Q: A tryptophan lies among the strands of the site on our target, a bacterial S-adenosylmethionine decarboxylase proenzyme. What does a minibinder need to fit against this surface?

The target sequence is: MSNGRHLILDLYECDQAILDNYEELERLLEVALNMAGANILRIFGEKFQPQGVTLLALLAESHASIHSWPELGYAAIDLYTCGDTTNTHKAAEFLKTKLKSKRSEEKELVRSTTPQ

The starting binder is: MEELRRRLAELLERYRENVVGANLLIVEYDGNTYALVVVALRANGRIESVSYLAKVDEDTIEEYILSTRYQIRRTLRRLRQ

Co-folded model of the target and the binder:
């Protein structure tokens, strides 16, 4: 029985150059979502001035996003996926590692989608 | 969607002492318009963000603004604990 799961990640003290790198963040998000078993429909994004990136991945039944503020060393990440929570947590750890976050906070929201 | 941007700017101005960053991404996919707003908030030396995605049109802009405001208030309460 699977439930919708929403991980909210606040990553602090990240590598600032990576946080301002649109193409790298897009690649990392795509890899993380594939690890989570998500069906990616489309990835949208925008690089902001003076710096910062916002990415939105539309998934078959949900979404994921990364928002970065390189000047703060901070990234806000939402991973809202249906299905296996173990793979979603693996994706979160991948992102923490690749962004070189030295301190992070994770919040988890569980929504029952069981039709029973 | 210019009204959505205007209304969001007004909302964020009310919280300007706590807002350290904000972005709005508006995309169109499969005939629908989606808005993703993110607001980074600081209180008590801590930073957390609201990230809110919803389908939006002229009839739902007010609901979008109110939902965003609610999440900002909830986040600030959490930061102040």
């Amino acid at each position: 029985m699977s439930n919708g799961r929403h991980l909210i990640l606040d990553l602090y003290e990240c590598d600032q150059a990576i946080l301002d790198n649109y193409e790298e963040l897009e690649r990392l998000l795509e890899v993380a979502l594939n690890m989570a078993g998500a069906n990616i429909l489309r990835i949208f994004g925008e690089k902001f001035q003076p710096q910062g990136v916002t990415l939105l991945a539309l998934l078959a039944e949900s979404h994921a996003s990364i928002h970065s503020w390189p000047e703060l060393g901070y990234a806000a990440i939402d991973l809202y996926t249906c299905g296996d929570t173990t793979n979603t947590h693996k994706a979160a750890e991948f992102l923490k590692t690749k962004l070189k976050s030295k301190r992070s906070e994770e919040k988890e929201l569980v929504r029952s989608t069981t039709p029973q | 969607m210019e009204e959505l941007r205007r209304r969001l700017a007004e909302l964020l101005e009310r919280y300007r002492e706590n807002v350290v960053g904000a972005n709005l991404l508006i995309v169109e996919y499969d005939g629908n318009t989606y808005a993703l707003v993110v607001v980074a908030l600081r209180a008590n030396g801590r930073i957390e963000s609201v990230s809110y995605l919803a389908k939006v049109d002229e009839d739902t802009i007010e609901e979008y603004i109110l939902s965003t405001r609610y999440q900002i208030r909830r986040t600030l309460r959490r930061l102040r604990q």

A: The binder lays three strands across the target's sheet, meeting Trp69, nearby His67 and Tyr74, and a greasy patch around Phe44 and Leu56. All structures and binding effects here come from computation, not experiment. Each step is compared with the parent, the best design so far.

Q: What does the binder mutation p.Leu12Val do?

A: Predicted binding is stronger, and Val12 is carried forward. Neither side chain at this first-helix position steadily touches the target. Binder Arg78 stops packing against target Lys107, but the contacts offer no clear explanation for the gain.

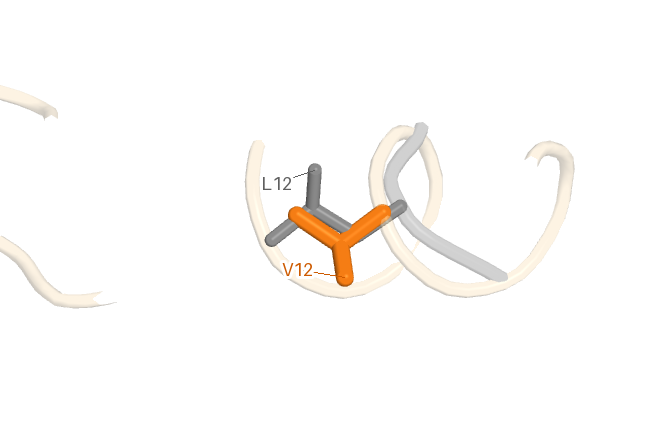
Binder p.Leu12Val has no target residue close enough to draw; close-ups show old side chains gray, new ones orange and target residues blue. Throughout, dashed lines are the polar contacts of just the one model drawn; the description keeps to bonds found in a majority of the models.

Q: And p.Tyr29Phe, in the first strand?

A: Predicted binding is about the same, so the parent stays. Both rings rest against target Leu41, Arg42, Phe44 and Leu58, suggesting that the hydroxyl adds little.

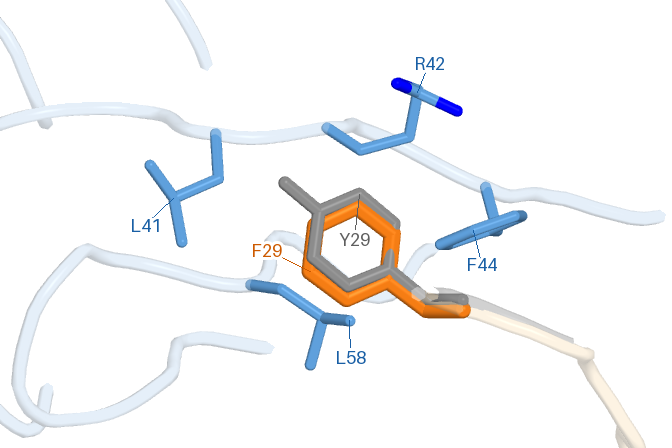
Binder p.Tyr29Phe with target Leu41, Arg42, Phe44 and Leu58.

Q: How does p.Ser49Ala fare in the third strand?

A: It is predicted to be tolerated, but is not kept. Alanine retains the backbone hydrogen bond to target Tyr74, loses serine's side-chain bond to it, and packs against Trp69 and Tyr74. The new packing may offset the lost bond.

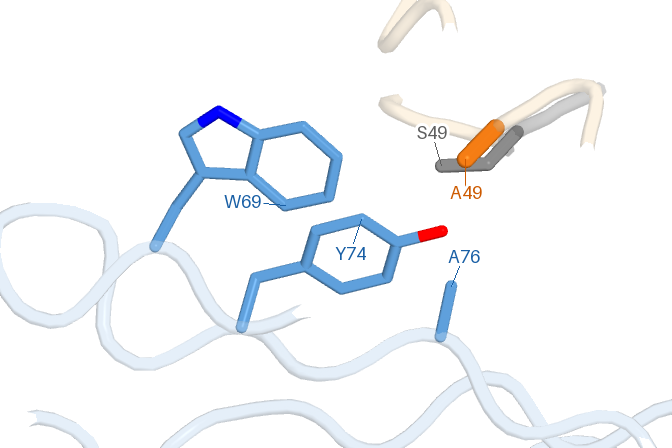
Binder p.Ser49Ala with target Trp69, Tyr74 and Ala76.

Q: What about p.Ala40Tyr, in the second strand?

A: It is predicted to be severely damaging and is dropped. Alanine's methyl group sits against target Trp69, where a tyrosine ring probably lacks room. The variant's placement is too uncertain to describe new contacts.

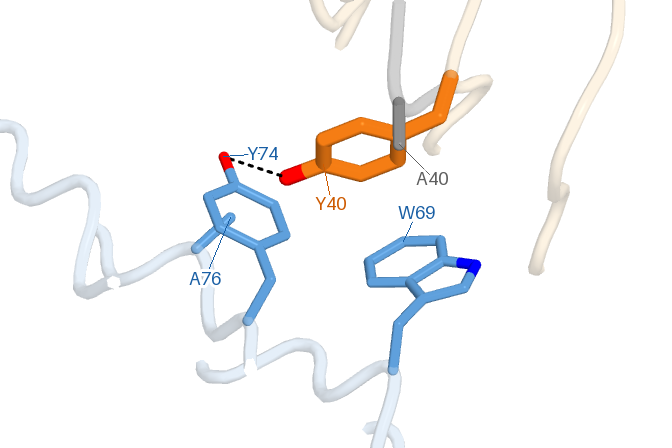
Binder p.Ala40Tyr with target Trp69, Tyr74 and Ala76.

Q: What happens with p.Ser49Ile?

A: Predicted binding is far weaker, with no reliable arrangement of the complex, so serine stays. Alanine manages without serine's side-chain bond to target Tyr74, which makes isoleucine's branched bulk the likelier problem.

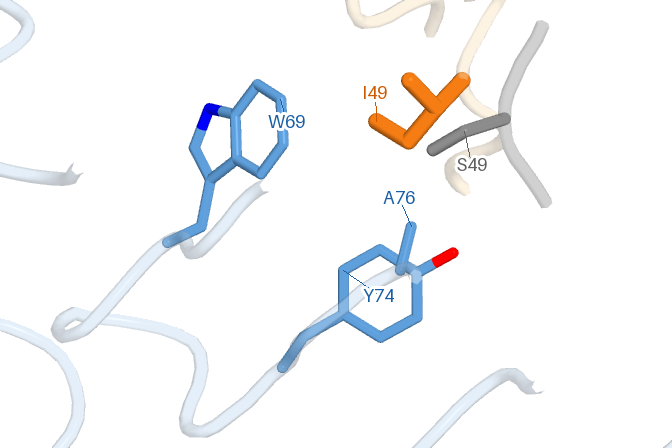
Binder p.Ser49Ile with target Trp69, Tyr74 and Ala76.

Q: And p.Val38Ala, in the second strand?

A: This mutation is predicted to boost binding and joins the parent. Alanine touches target His67 and Trp69 just as valine does, while binder Ser49 gains packing against target Tyr74. A smaller side chain may let the sheets settle closer.

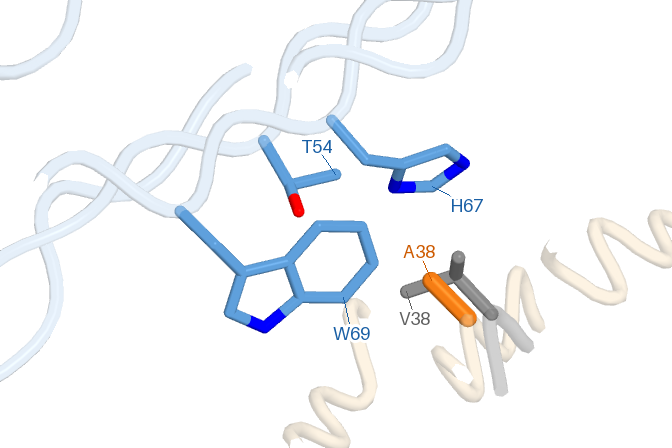
Binder p.Val38Ala with target Thr54, His67 and Trp69.

Q: What does p.Ala38Thr do at that position?

A: It is predicted to diminish binding sharply, and alanine stays. Threonine still meets target His67 and Trp69. Binder Ser51 gains a hydrogen bond to target Asp78, while binder Leu25 loses contact with target Gly45. Threonine restores a valine-like branch and adds a hydroxyl, both plausibly awkward against these rings.

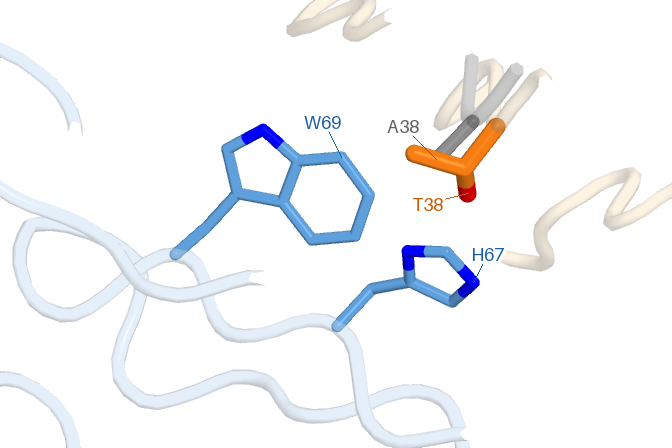
Binder p.Ala38Thr with target His67 and Trp69.

Q: How about p.Tyr29Gly?

A: Predicted binding is much weaker, so it is discarded. The packing against target Leu41, Arg42, Phe44 and Leu58 disappears, though binder Ser51 again bonds to target Asp78. Since phenylalanine serves as well as tyrosine, the ring appears to be what matters. Glycine may also loosen the strand.

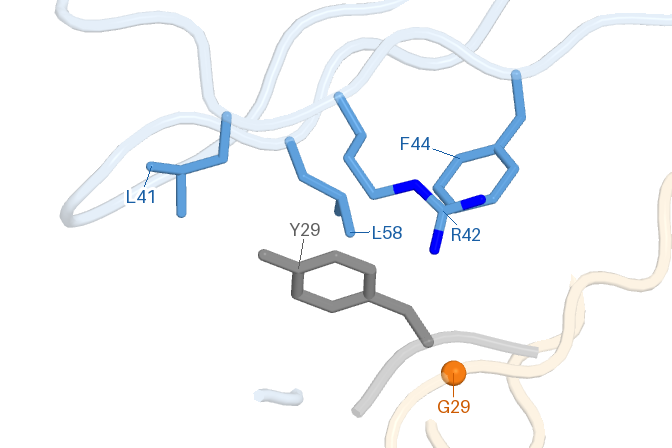
Binder p.Tyr29Gly with target Leu41, Arg42, Phe44 and Leu58.

Q: What comes of p.Glu48Gly, in the third strand?

A: Predicted binding hardly changes, and the parent stands. Glutamate forms a salt bridge with target Lys107 but also lies near the acidic Asp10 and Glu105, whereas glycine only grazes target Tyr74. Losing attraction and repulsion together may roughly balance out.

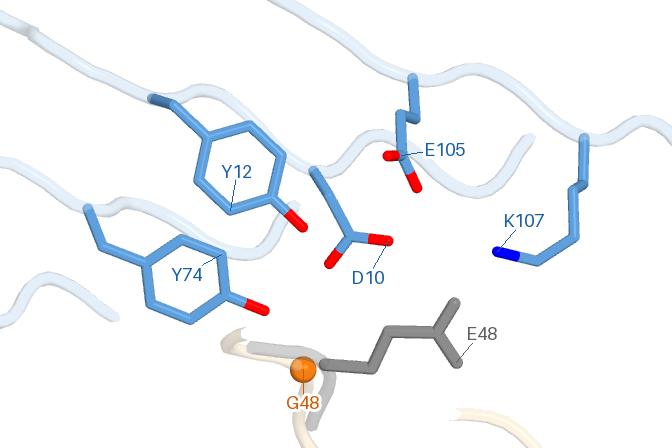
Binder p.Glu48Gly with target Asp10, Tyr12, Tyr74, Glu105 and Lys107.

Q: And p.Leu36Asn, in the second strand?

A: The mutation is predicted to be tolerated, though it is not adopted. Leucine packs against target Leu56 and His67, and asparagine just brushes those two and Ser65. Binder Leu25 picks up contact with target Leu56, perhaps compensating.

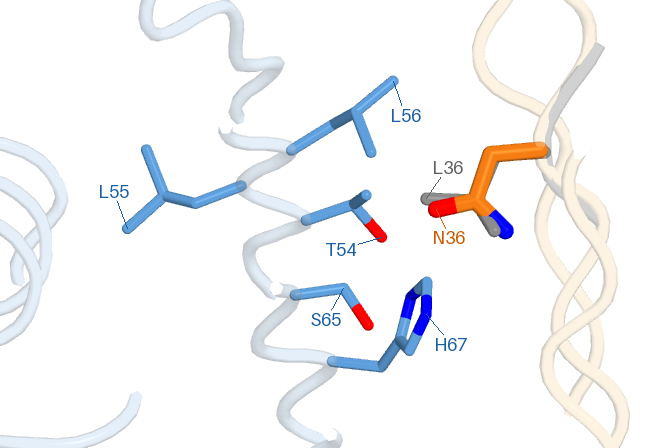
Binder p.Leu36Asn with target Thr54, Leu55, Leu56, Ser65 and His67.

Q: What about p.Val39Thr, along the same strand?

A: It is predicted to be very damaging and is dropped; the complex cannot be modelled with confidence. Valine has no steady target contact to explain this. Strand side chains alternate faces, so this one probably points into the binder's core, where a hydroxyl could unsettle the fold.

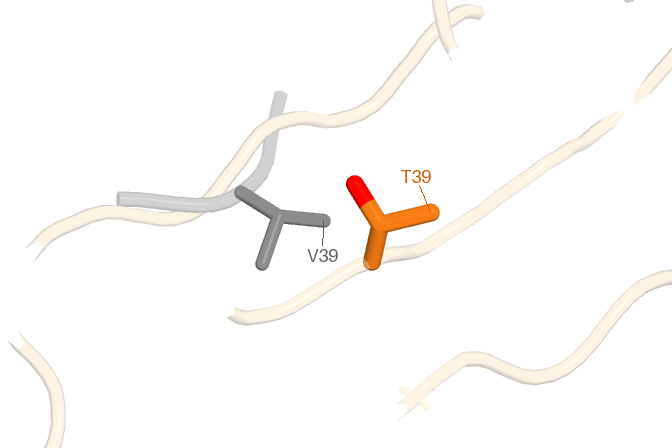
Binder p.Val39Thr, laid onto the parent's pose, with no target residue close enough to draw.

Q: How does p.Leu36Phe turn out?

A: Predicted binding is far weaker, so leucine remains. The ring adds target Thr54 and Ser65 to leucine's partners, Leu56 and His67. Binder Ser51 trades its hydrogen bond to target His67 for one to Asp78, and binder Asn23 bonds to target Thr54. With leucine and asparagine both accepted, the ring is probably too large and shifts its neighbors.

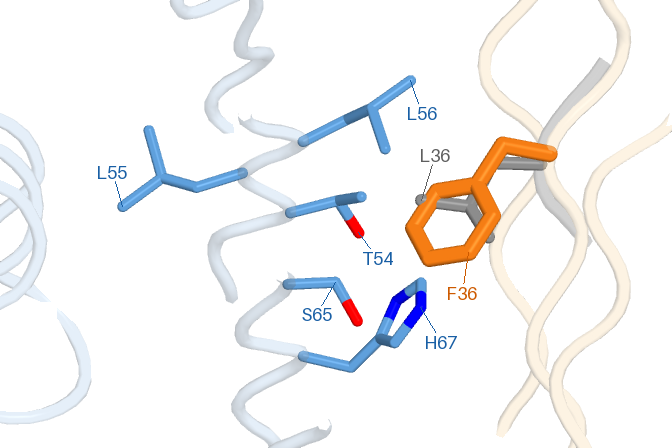
Binder p.Leu36Phe with target Thr54, Leu55, Leu56, Ser65 and His67.

Q: And p.Leu25Arg, in the first strand?

A: It is predicted to diminish binding greatly and is not kept. Leucine lies against target Gly45 and Thr54, and arginine exchanges that packing for a salt bridge to target Glu46. The charge pair apparently cannot replace a close nonpolar fit.

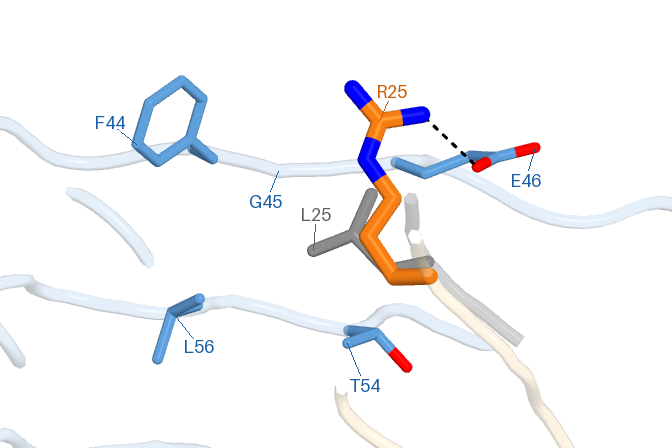
Binder p.Leu25Arg with target Phe44, Gly45, Glu46, Thr54 and Leu56.

Q: What does p.Ala38Gly do?

A: It is predicted to be advantageous, and Gly38 enters the parent. Alanine's packing against target His67 and Trp69 fades to a faint touch, while binder Ala40 gains contact with target Tyr74. Glycine beats alanine, which beats both valine and threonine, suggesting that clearance here lets the surrounding residues fit better.

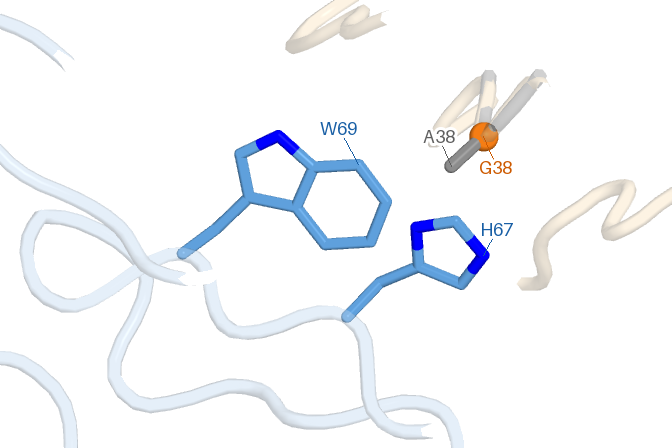
Binder p.Ala38Gly with target His67 and Trp69.

Q: What about p.Ala40Ile?

A: Predicted binding is much weaker, and alanine stays. Both residues touch target Trp69 and Tyr74. With isoleucine, binder Val20 loses target Leu72 and binder Ser49 loses Trp69, while binder Tyr34 and Leu36 gain target Leu58 and Ser65, respectively. The added bulk may tilt the binder, consistent with tyrosine also faring badly here.

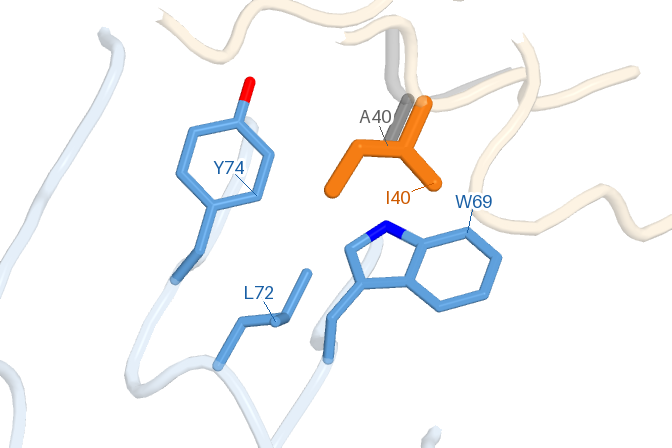
Binder p.Ala40Ile with target Trp69, Leu72 and Tyr74.

Q: How does p.Val27Phe fare, in the first strand?

A: It is predicted to be tolerated, leaving the parent unchanged. Phenylalanine keeps valine's contact with target Phe44 and also reaches Leu56. There seems to be room for a ring, but little reward.

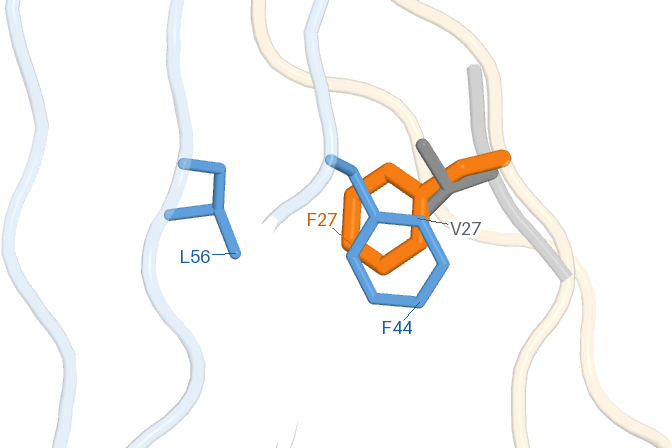
Binder p.Val27Phe with target Phe44 and Leu56.

Q: And p.Gln71Glu, in the second helix?

A: Predicted binding is essentially unchanged, so glutamine stays. Neither residue steadily contacts the target, which probably explains why the added charge matters so little.

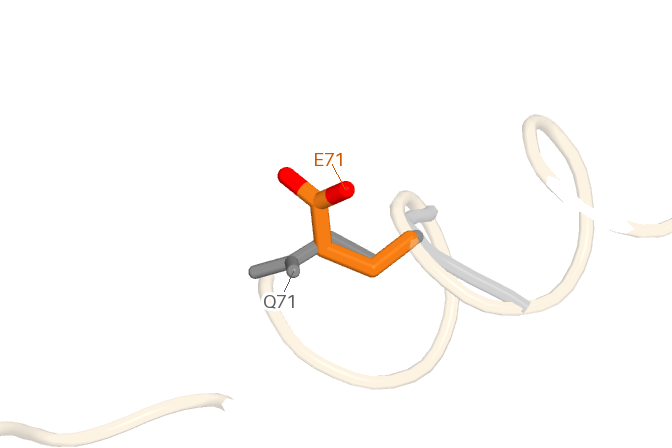
Binder p.Gln71Glu, with no target residue close enough to draw.

Q: Which design is best overall?

A: It is p.Leu12Val/p.Val38Gly, whose predicted binding is far stronger than the starting binder's and whose interface is modelled with confidence.

Its sequence is: MEELRRRLAELVERYRENVVGANLLIVEYDGNTYALVGVALRANGRIESVSYLAKVDEDTIEEYILSTRYQIRRTLRRLRQ

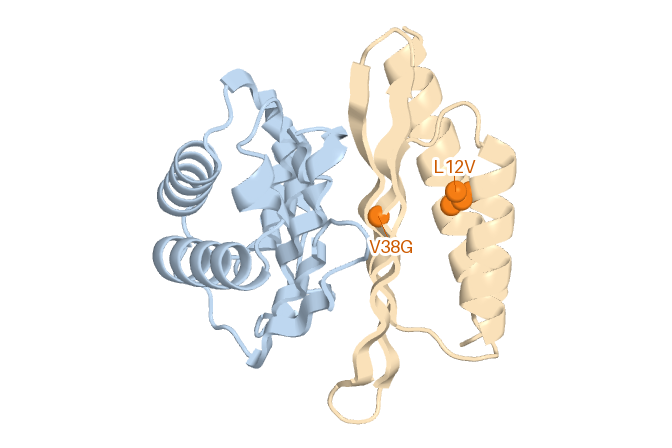
The final complex, with the target pale blue, the binder pale orange and side chains that differ from the start as orange spheres.

Q: So what does this target want from a binder?

A: The predictions favor small residues around target His67, Trp69 and Tyr74: glycine at binder position 38, alanine at 40, and serine or alanine at 49. Backbone hydrogen bonds from binder Ile47 and Ser49 to target Tyr12 and Tyr74, respectively, hold this edge, and binder Ser51 bonds to target His67.

Around target Phe44, they favor nonpolar cover: leucine at binder position 25, valine or phenylalanine at 27, and an aromatic ring at 29. Binder position 36 accepts leucine or asparagine, and the salt bridge from 48 appears dispensable. Away from the interface, valine is favored at 12 and 39.

They disfavor branched or bulky side chains at binder positions 38, 40 and 49, phenylalanine at 36, glycine at 29, arginine at 25 and threonine at 39. Around the target's tryptophan, leaving room is predicted to do more for binding than adding bulk.